Designing a minibinder against Campylobacter ATP synthase subunit delta

The target is the delta subunit of Campylobacter ATP synthase, or possibly one domain of it.

Target sequence: MREIVAKKYVKALILALDADEFNRVSDEISKLAAAFGLDKFNYIIDSPIIDAKSKVEFLLTLVNDNKNEKLANFLMLLSHRGRLHLIPEIAREFEYQKALRDGKFKGLISGNIELSETQKSELEQKFSNKFDVNIEFQTVKNEFNGIKIEIDDLGVEVSFSIDRLKAQMSEYILKVI

Starting binder sequence: SNDTPEERARKITAIEEGLGRLFVLFQAREREILEINPDSEALRALFAEGHRLFDQDNRKLAEARAQ

Predicted structure:
Amino acid sequence: MREIVAKKYVKALILALDADEFNRVSDEISKLAAAFGLDKFNYIIDSPIIDAKSKVEFLLTLVNDNKNEKLANFLMLLSHRGRLHLIPEIAREFEYQKALRDGKFKGLISGNIELSETQKSELEQKFSNKFDVNIEFQTVKNEFNGIKIEIDDLGVEVSFSIDRLKAQMSEYILKVI
Amino acid sequence: SNDTPEERARKITAIEEGLGRLFVLFQAREREILEINPDSEALRALFAEGHRLFDQDNRKLAEARAQ
């Protein structure tokens, strides 16, 4: 629900932005989204007694370019609709739209397998060729005895687990006895 | 516990059939992942471990059936 509404607002705003404006607005919205980690900040945004304009003026004190009329107008639209709480979702959608514009997607490789930088780059190249985009992987070494490859914005998940395989084998054996 | 020889043989066959189906799924996953990155030694080692586990269980079942 919130993501669908956020997508609508982002798509409408992007149509009004040129490339430089897109980058600046994206950066400022990301800064605003970070403030939603603070309880006092959320009390202000959700307050029924603070008017829409005052909320926007408060938000604009947190950005570097408070002269950005398109950002200010967008925030005012959100505030009048009581939707400033969607800013975290809007920031995530902006990052997704930036990935689409640039053809650059982030992926995650996790597991207890050590990959060299060369092996990571080979995976990036192969997935990038397969999906005709640029993919940058981050690796996370953890206790997962296997490998998991995820590119959430493309709906890609490929995994294999030795521990799950062992458990499935044991399940068959235990069921017989 | 107190299986007849016929019940034991049926149980061993059921395990073999289950492991056979699991092996098909394992090979499909192996092909899917290696198709994307066929030259990774780390991935090949991971799947070689999987193959070794199937070989171990198949040997155990062959020994059990011979008894």
């Amino acid at each position: 629900m919130r993501e669908i509404v956020a997508k609508k607002y982002v798509k409408a705003l992007i149509l009004a932005l040129d490339a430089d404006e897109f980058n600046r607005v994206s950066d400022e919205i990301s800064k605003l989204a970070a403030a939603f980690g603070l309880d006092k900040f959320n009390y202000i945004i959700d307050s029924p007694i603070i008017d829409a304009k005052s909320k926007v003026e408060f938000l604009l004190t947190l950005v570097n370019d408070n002269k950005n009329e398109k950002l200010a107008n967008f925030l005012m639209l959100l505030s009048h609709r009581g939707r400033l709480h969607l800013i975290p979702e809007i920031a995530r959608e902006f990052e997704y739209q930036k990935a689409l514009r640039d053809g650059k997607f982030k992926g995650l490789i996790s597991g207890n397998i050590e990959l060299s930088e060369t092996q990571k780059s080979e995976l990036e190249q192969k997935f990038s060729n397969k999906f005709d985009v640029n993919i940058e992987f981050q690796t996370v070494k953890n206790e997962f005895n296997g490998i998991k490859i995820e590119i959430d914005d493309l709906g890609v998940e490929v995994s294999f687990s030795i521990d799950r395989l062992k458990a499935q084998m044991s399940e068959y054996i235990l069921k017989v006895i | 516990s107190n299986d007849t020889p016929e019940e034991r043989a049926r149980k061993i066959t059921a395990i073999e059939e289950g492991l056979g189906r699991l092996f098909v799924l394992f090979q499909a996953r192996e092909r899917e992942i290696l198709e994307i990155n066929p030259d990774s030694e780390a991935l090949r080692a991971l799947f070689a471990e999987g193959h070794r586990l199937f070989d171990q269980d198949n040997r155990k079942l062959a020994e059990a059936r011979a008894q």

The site is largely hydrophobic. It spans a target helix bearing Leu123 and Phe127, strands bearing Ile147, Val158 and Phe160, and a helical stretch from Ile162 to Val176. The 67-residue binder faces it with two helices and their connecting loop. Below, residues numbered above 100 belong to the target and all others to the binder.

All structures here are modeled, and every effect on binding is predicted rather than measured. Each variant is made from and compared with the parent sequence, the best design up to that point.

1. Problem: How does R29H/L53W/F54K, spanning both helices, fare? Solution: It is a poorer predicted binder and is set aside. In the parent, Arg29 hydrogen-bonds to the Ser159 backbone, Leu53 contacts Ile162, Lys166 and Met169, and Phe54 lies against Leu165 and Met169. The variant cannot be placed reliably. Bulk and charge may disturb this nonpolar patch, but no edit can be singled out.

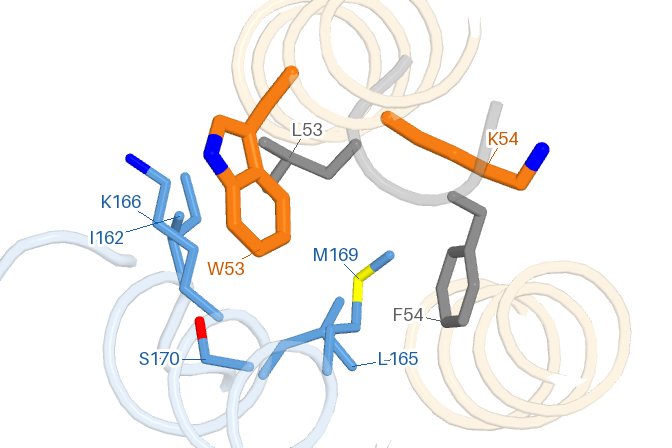
L53W/F54K is shown with old side chains in gray, new ones in orange, and target residues including Ile162, Leu165 and Met169 in blue. Only one of the repeated predictions is pictured each time, with dashes for its possible hydrogen bonds; the discussion ignores those that don't recur across predictions.

2. Problem: What does T4S do near the binder's N terminus? Solution: It is predicted to be neutral, and the parent stays. Neither small polar residue steadily touches the target. Leu46 loses Ile113 and Leu53 loses Ile162, at no evident cost.

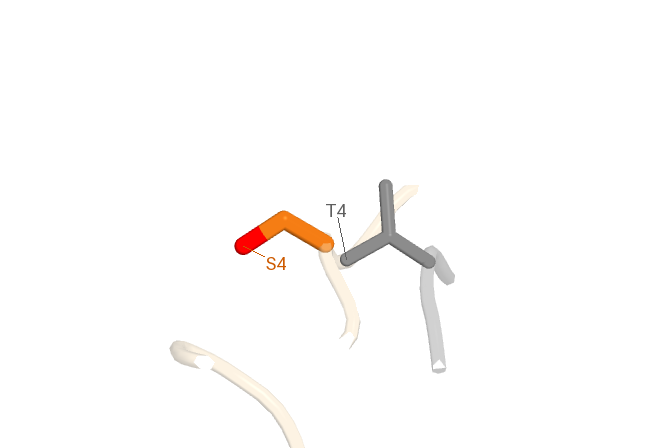
T4S is shown with no target residue close enough to draw.

3. Problem: What follows from L22Y in helix 1? Solution: The edit is predicted to destabilize the complex and is dropped. Leu22 nestles among Leu165, Gln168, Met169 and Tyr172. Tyrosine's contacts are uncertain, but its larger ring and hydroxyl may fit this surface poorly.

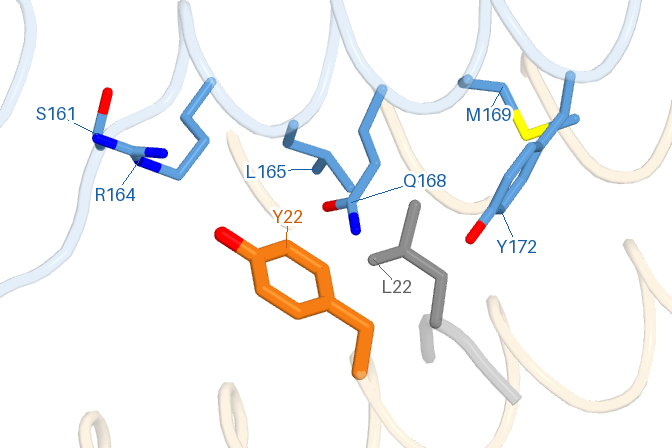
L22Y is shown with target Leu165, Gln168, Met169 and Tyr172.

4. Problem: How does L46W in helix 2 compare? Solution: This variant is expected to be a weaker binder, so leucine stays. Leu46 reaches Ile113, Gly146, Ile147, Phe160 and Ile162. Tryptophan may be too large for that space, though no dependable bound structure confirms it.

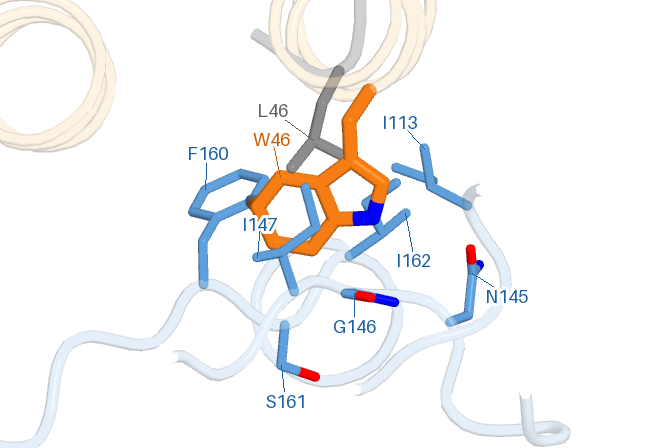
L46W is shown with target Ile113, Ile147, Phe160 and Ile162.

5. Problem: What is the effect of F54M in helix 2? Solution: It is predicted to be deleterious and is not kept. Phe54 covers Leu165 and Met169, whereas methionine's placement is unresolved. Both residues are hydrophobic, which suggests that the ring's breadth or rigidity matters.

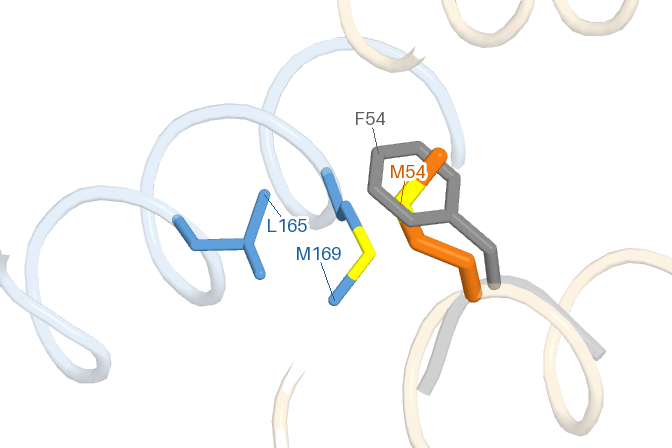
F54M is shown with target Leu165 and Met169.

6. Problem: What about the neighboring edit L53R? Solution: It is predicted to be damaging, and the parent stands. Leu53 rests against Ile162, Lys166 and Met169. The variant has no reliable binding arrangement, but arginine plausibly brings unwelcome positive charge near Lys166 and its nonpolar neighbors.

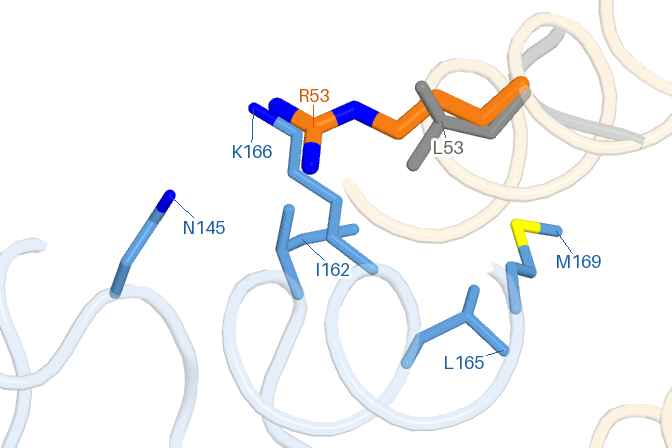
L53R is overlaid on the parent's pose beside target Ile162, Lys166 and Met169.

7. Problem: How does I15R in helix 1 fare? Solution: It is predicted to be tolerated, without displacing the parent. Ile15 contacts Ile173 and Val176, while Arg15 contacts Tyr172 and Val176. At this edge of the site, arginine may pack with its carbon chain and leave its charge in water.

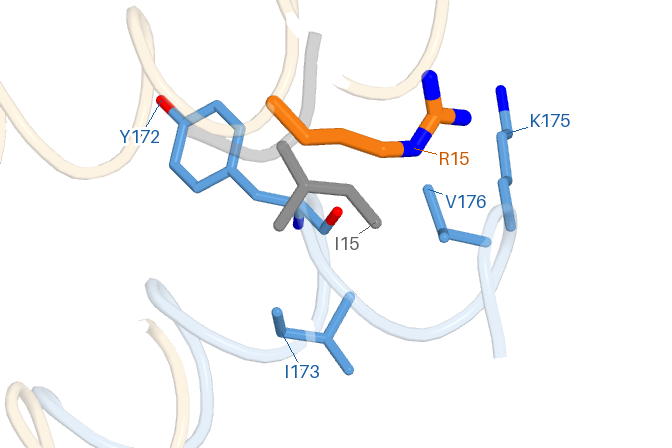
I15R is shown with target Tyr172, Ile173 and Val176.

8. Problem: What does L22I/R29F do in helix 1? Solution: The pair is predicted to destabilize the complex and is discarded. Its contacts are uncertain. Phenylalanine's side chain cannot reproduce Arg29's hydrogen bond to Ser159, and beta-branched isoleucine may fit Leu165 and Met169 less well. Either edit could be responsible.

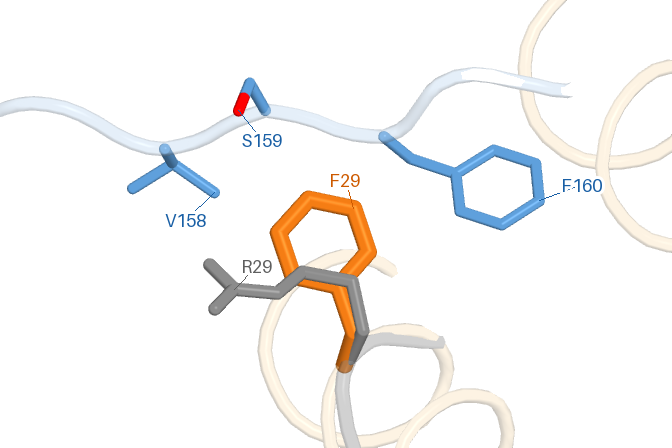
R29F is overlaid on the parent's pose beside target Val158, Ser159 and Phe160.

9. Problem: How does G18M/R29N/L46M, across both helices, compare? Solution: It is a poorer predicted binder and is not adopted. The edits add bulk where Gly18 grazes Tyr172, shorten the residue bonded to Ser159, and put a more flexible chain where Leu46 meets Phe160 and Ile162. Their effects cannot be separated, and the model offers no trustworthy placement.

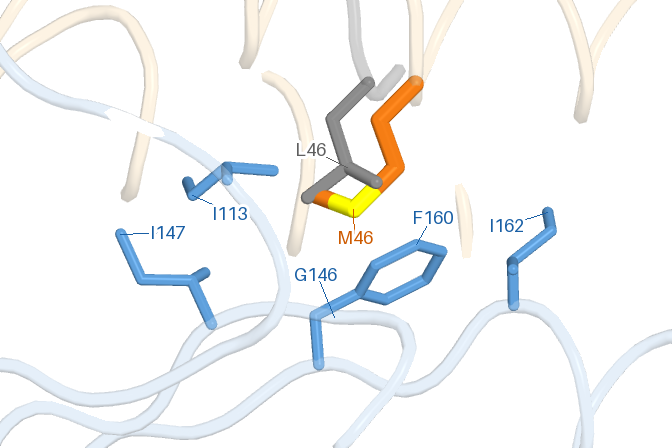
L46M is shown with target Ile113, Ile147, Phe160 and Ile162.

10. Problem: What follows from R29H/F47M/E49W, also across both helices? Solution: This variant is expected to be a much weaker binder and is dropped. In the parent, Arg29 bonds to Ser159, both Arg29 and Phe47 touch Phe160, and Glu49 meets Ile162. Disturbing the site's center from several sides may explain the loss, although the new contacts are unknown.

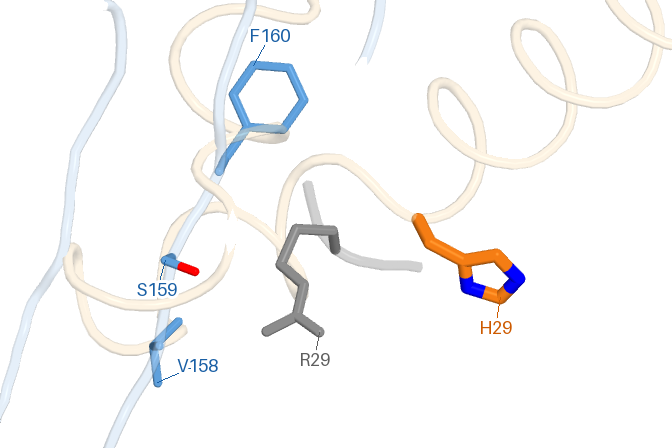
R29H is overlaid on the parent's pose beside target Val158, Ser159 and Phe160.

11. Problem: What does I36L do at the end of helix 1? Solution: It is predicted to stabilize the complex greatly and enters the parent sequence. Leu36 retains isoleucine's contact with Phe127 and adds a backbone hydrogen bond to Lys126, as does Glu35. Asn37 now bonds to the Gln119 backbone, and Ile33 reaches Ile147. Moving the side-chain branch away from the backbone may let this end settle more closely.

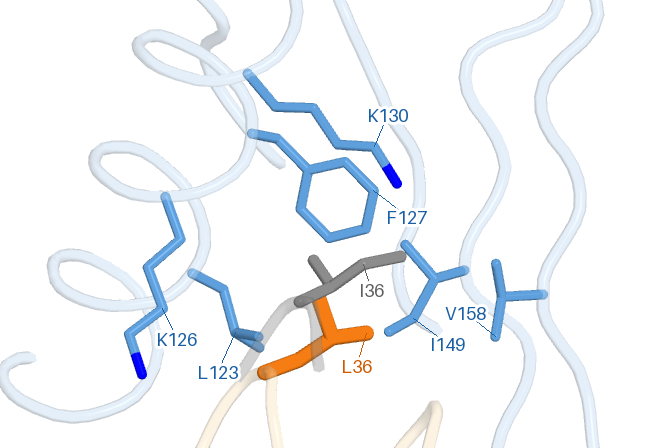
I36L is shown with target Leu123, Lys126 and Phe127.

12. Problem: How does I15A/N37L, in helix 1 and the loop, fare? Solution: It is predicted to be beneficial, and both edits are carried forward. Position 37 keeps Leu123 and trades hydrogen bonds with Gln119 and Glu122 for packing against Ile147 and Ile149. Ala15 touches Tyr172 in place of Ile173 and Val176, Ile12 picks up Val176, and Leu36 loses its bond to Lys126. Added nonpolar burial at the loop could explain the gain, but neither edit is tested alone.

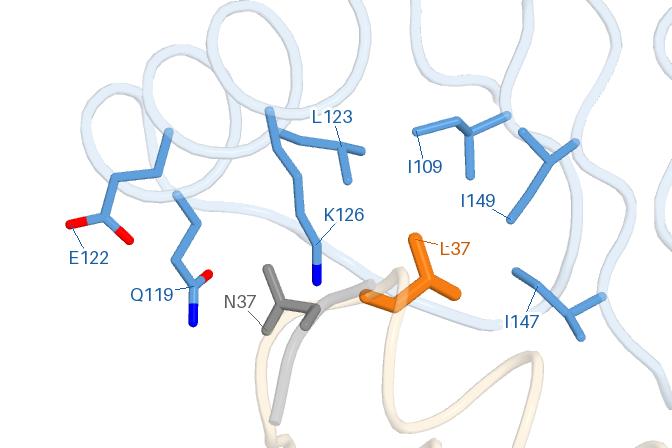
N37L is shown with target Gln119, Glu122, Leu123, Ile147 and Ile149.

13. Problem: What is the effect of G50Y in helix 2? Solution: It is predicted to be deleterious, so glycine remains. Gly50 only brushes Ile162 and Leu165. Tyr50 presses against Phe160 and Leu165, and some other contacts form, but Leu36 loses Ile149, Pro38 loses Leu115 and Leu46 loses Ile147. The ring may wedge the binder into a less favorable position.

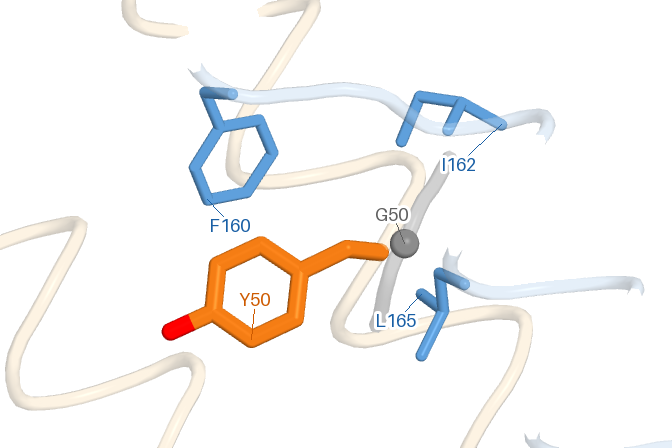
G50Y is shown with target Phe160, Ile162 and Leu165.

14. Problem: How does R29N/E49D/D57T, spanning both helices, compare? Solution: It is a better predicted binder and becomes the parent sequence. Asn29 preserves the Ser159 hydrogen bond, Asp49 largely withdraws from Ile162, and Thr57 keeps Ile173 but not Met169. Ile33 gains Ser159 and Phe160, and Leu36 trades Ile149 for Leu123, while Leu37 loses Ile147 and Ile149. Shorter side chains and less charge near Ile173 may help, but the credit is shared. R29N also appears in variant 9, so the accompanying sequence evidently matters.

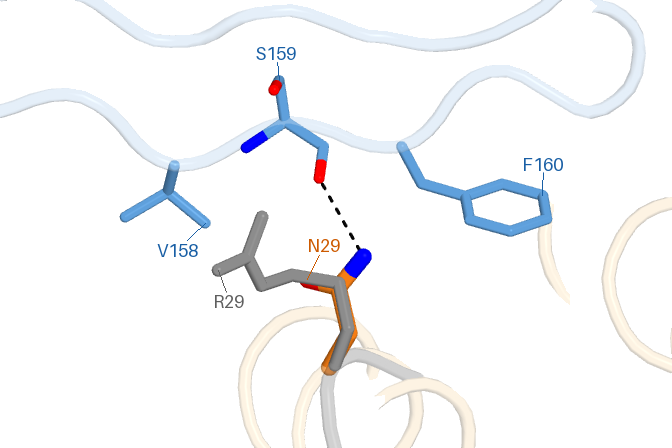
R29N is shown with target Val158, Ser159 and Phe160.

15. Problem: What follows from L22E/E32A in helix 1? Solution: The pair is predicted to be highly damaging and is discarded. Position 22 keeps Met169 but exchanges Leu165 and Gln168 for Tyr172. Ala32 lacks Glu32's contact with Val158, and Ile33 loses Ser159 and Phe160. A carboxylate on nonpolar surface is a plausible cause, though E32A may contribute.

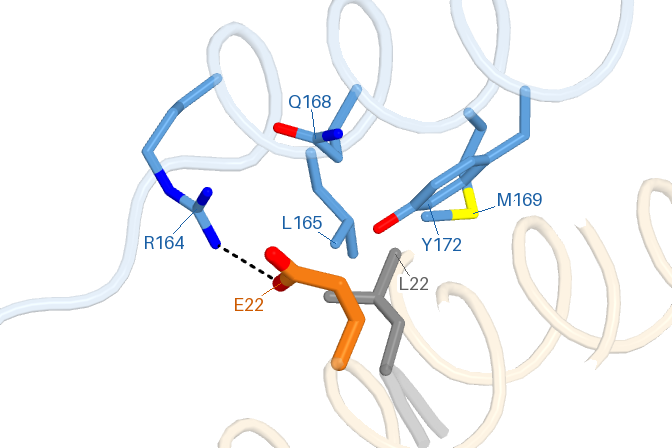
L22E is shown with target Leu165, Gln168, Met169 and Tyr172.

16. Problem: How does L36F/L61K, with one edit in each helix, fare? Solution: It is expected to be a far weaker binder, and the parent is retained. Phe36 keeps leucine's contacts and adds packing against Lys126 and Lys130, while Ile33 loses Phe160. Leu61 only skims Val176, and Lys61 has no steady partner. These contacts do not explain so large a loss.

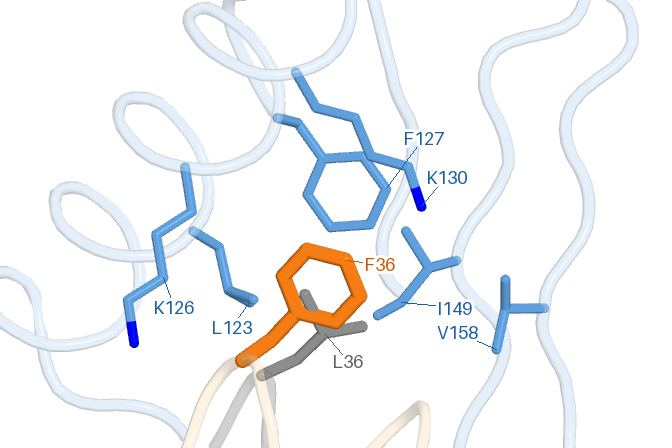
L36F is shown with target Leu123, Lys126, Phe127 and Lys130.

The best design overall carries I15A/R29N/I36L/N37L/E49D/D57T. It is a far better predicted binder than the start, with a confidently modeled interface.

Final binder sequence: SNDTPEERARKITAAEEGLGRLFVLFQANEREILELLPDSEALRALFADGHRLFDQTNRKLAEARAQ

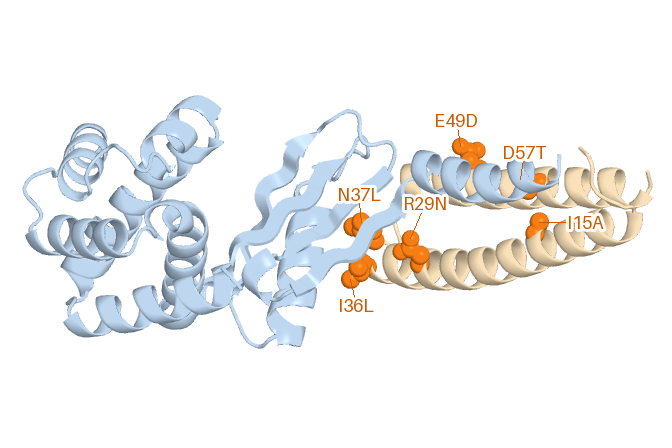
The final complex is shown with the target in pale blue, the binder in pale orange, and side chains that differ from the start as orange spheres.

The predictions favor a hydrophobic binder face of well-matched shapes. Leucines at 19, 22, 46 and 53 and phenylalanines at 26, 47 and 54 cover the target from Phe160 to Tyr172, while Ile33 lies across its strands. Near the loop, they favor leucine at 36 against Leu123 and Phe127. As parts of combined edits, they also favor leucine at 37 and asparagine at 29, which can hydrogen-bond to the Ser159 backbone. Position 15 is more permissive.

They disfavor larger aromatic residues at 22, 46 and 50, arginine at 53, and loss of the ring at 54. Glutamate at 22 and phenylalanine at 36 also look unfavorable, though each is seen only alongside another edit.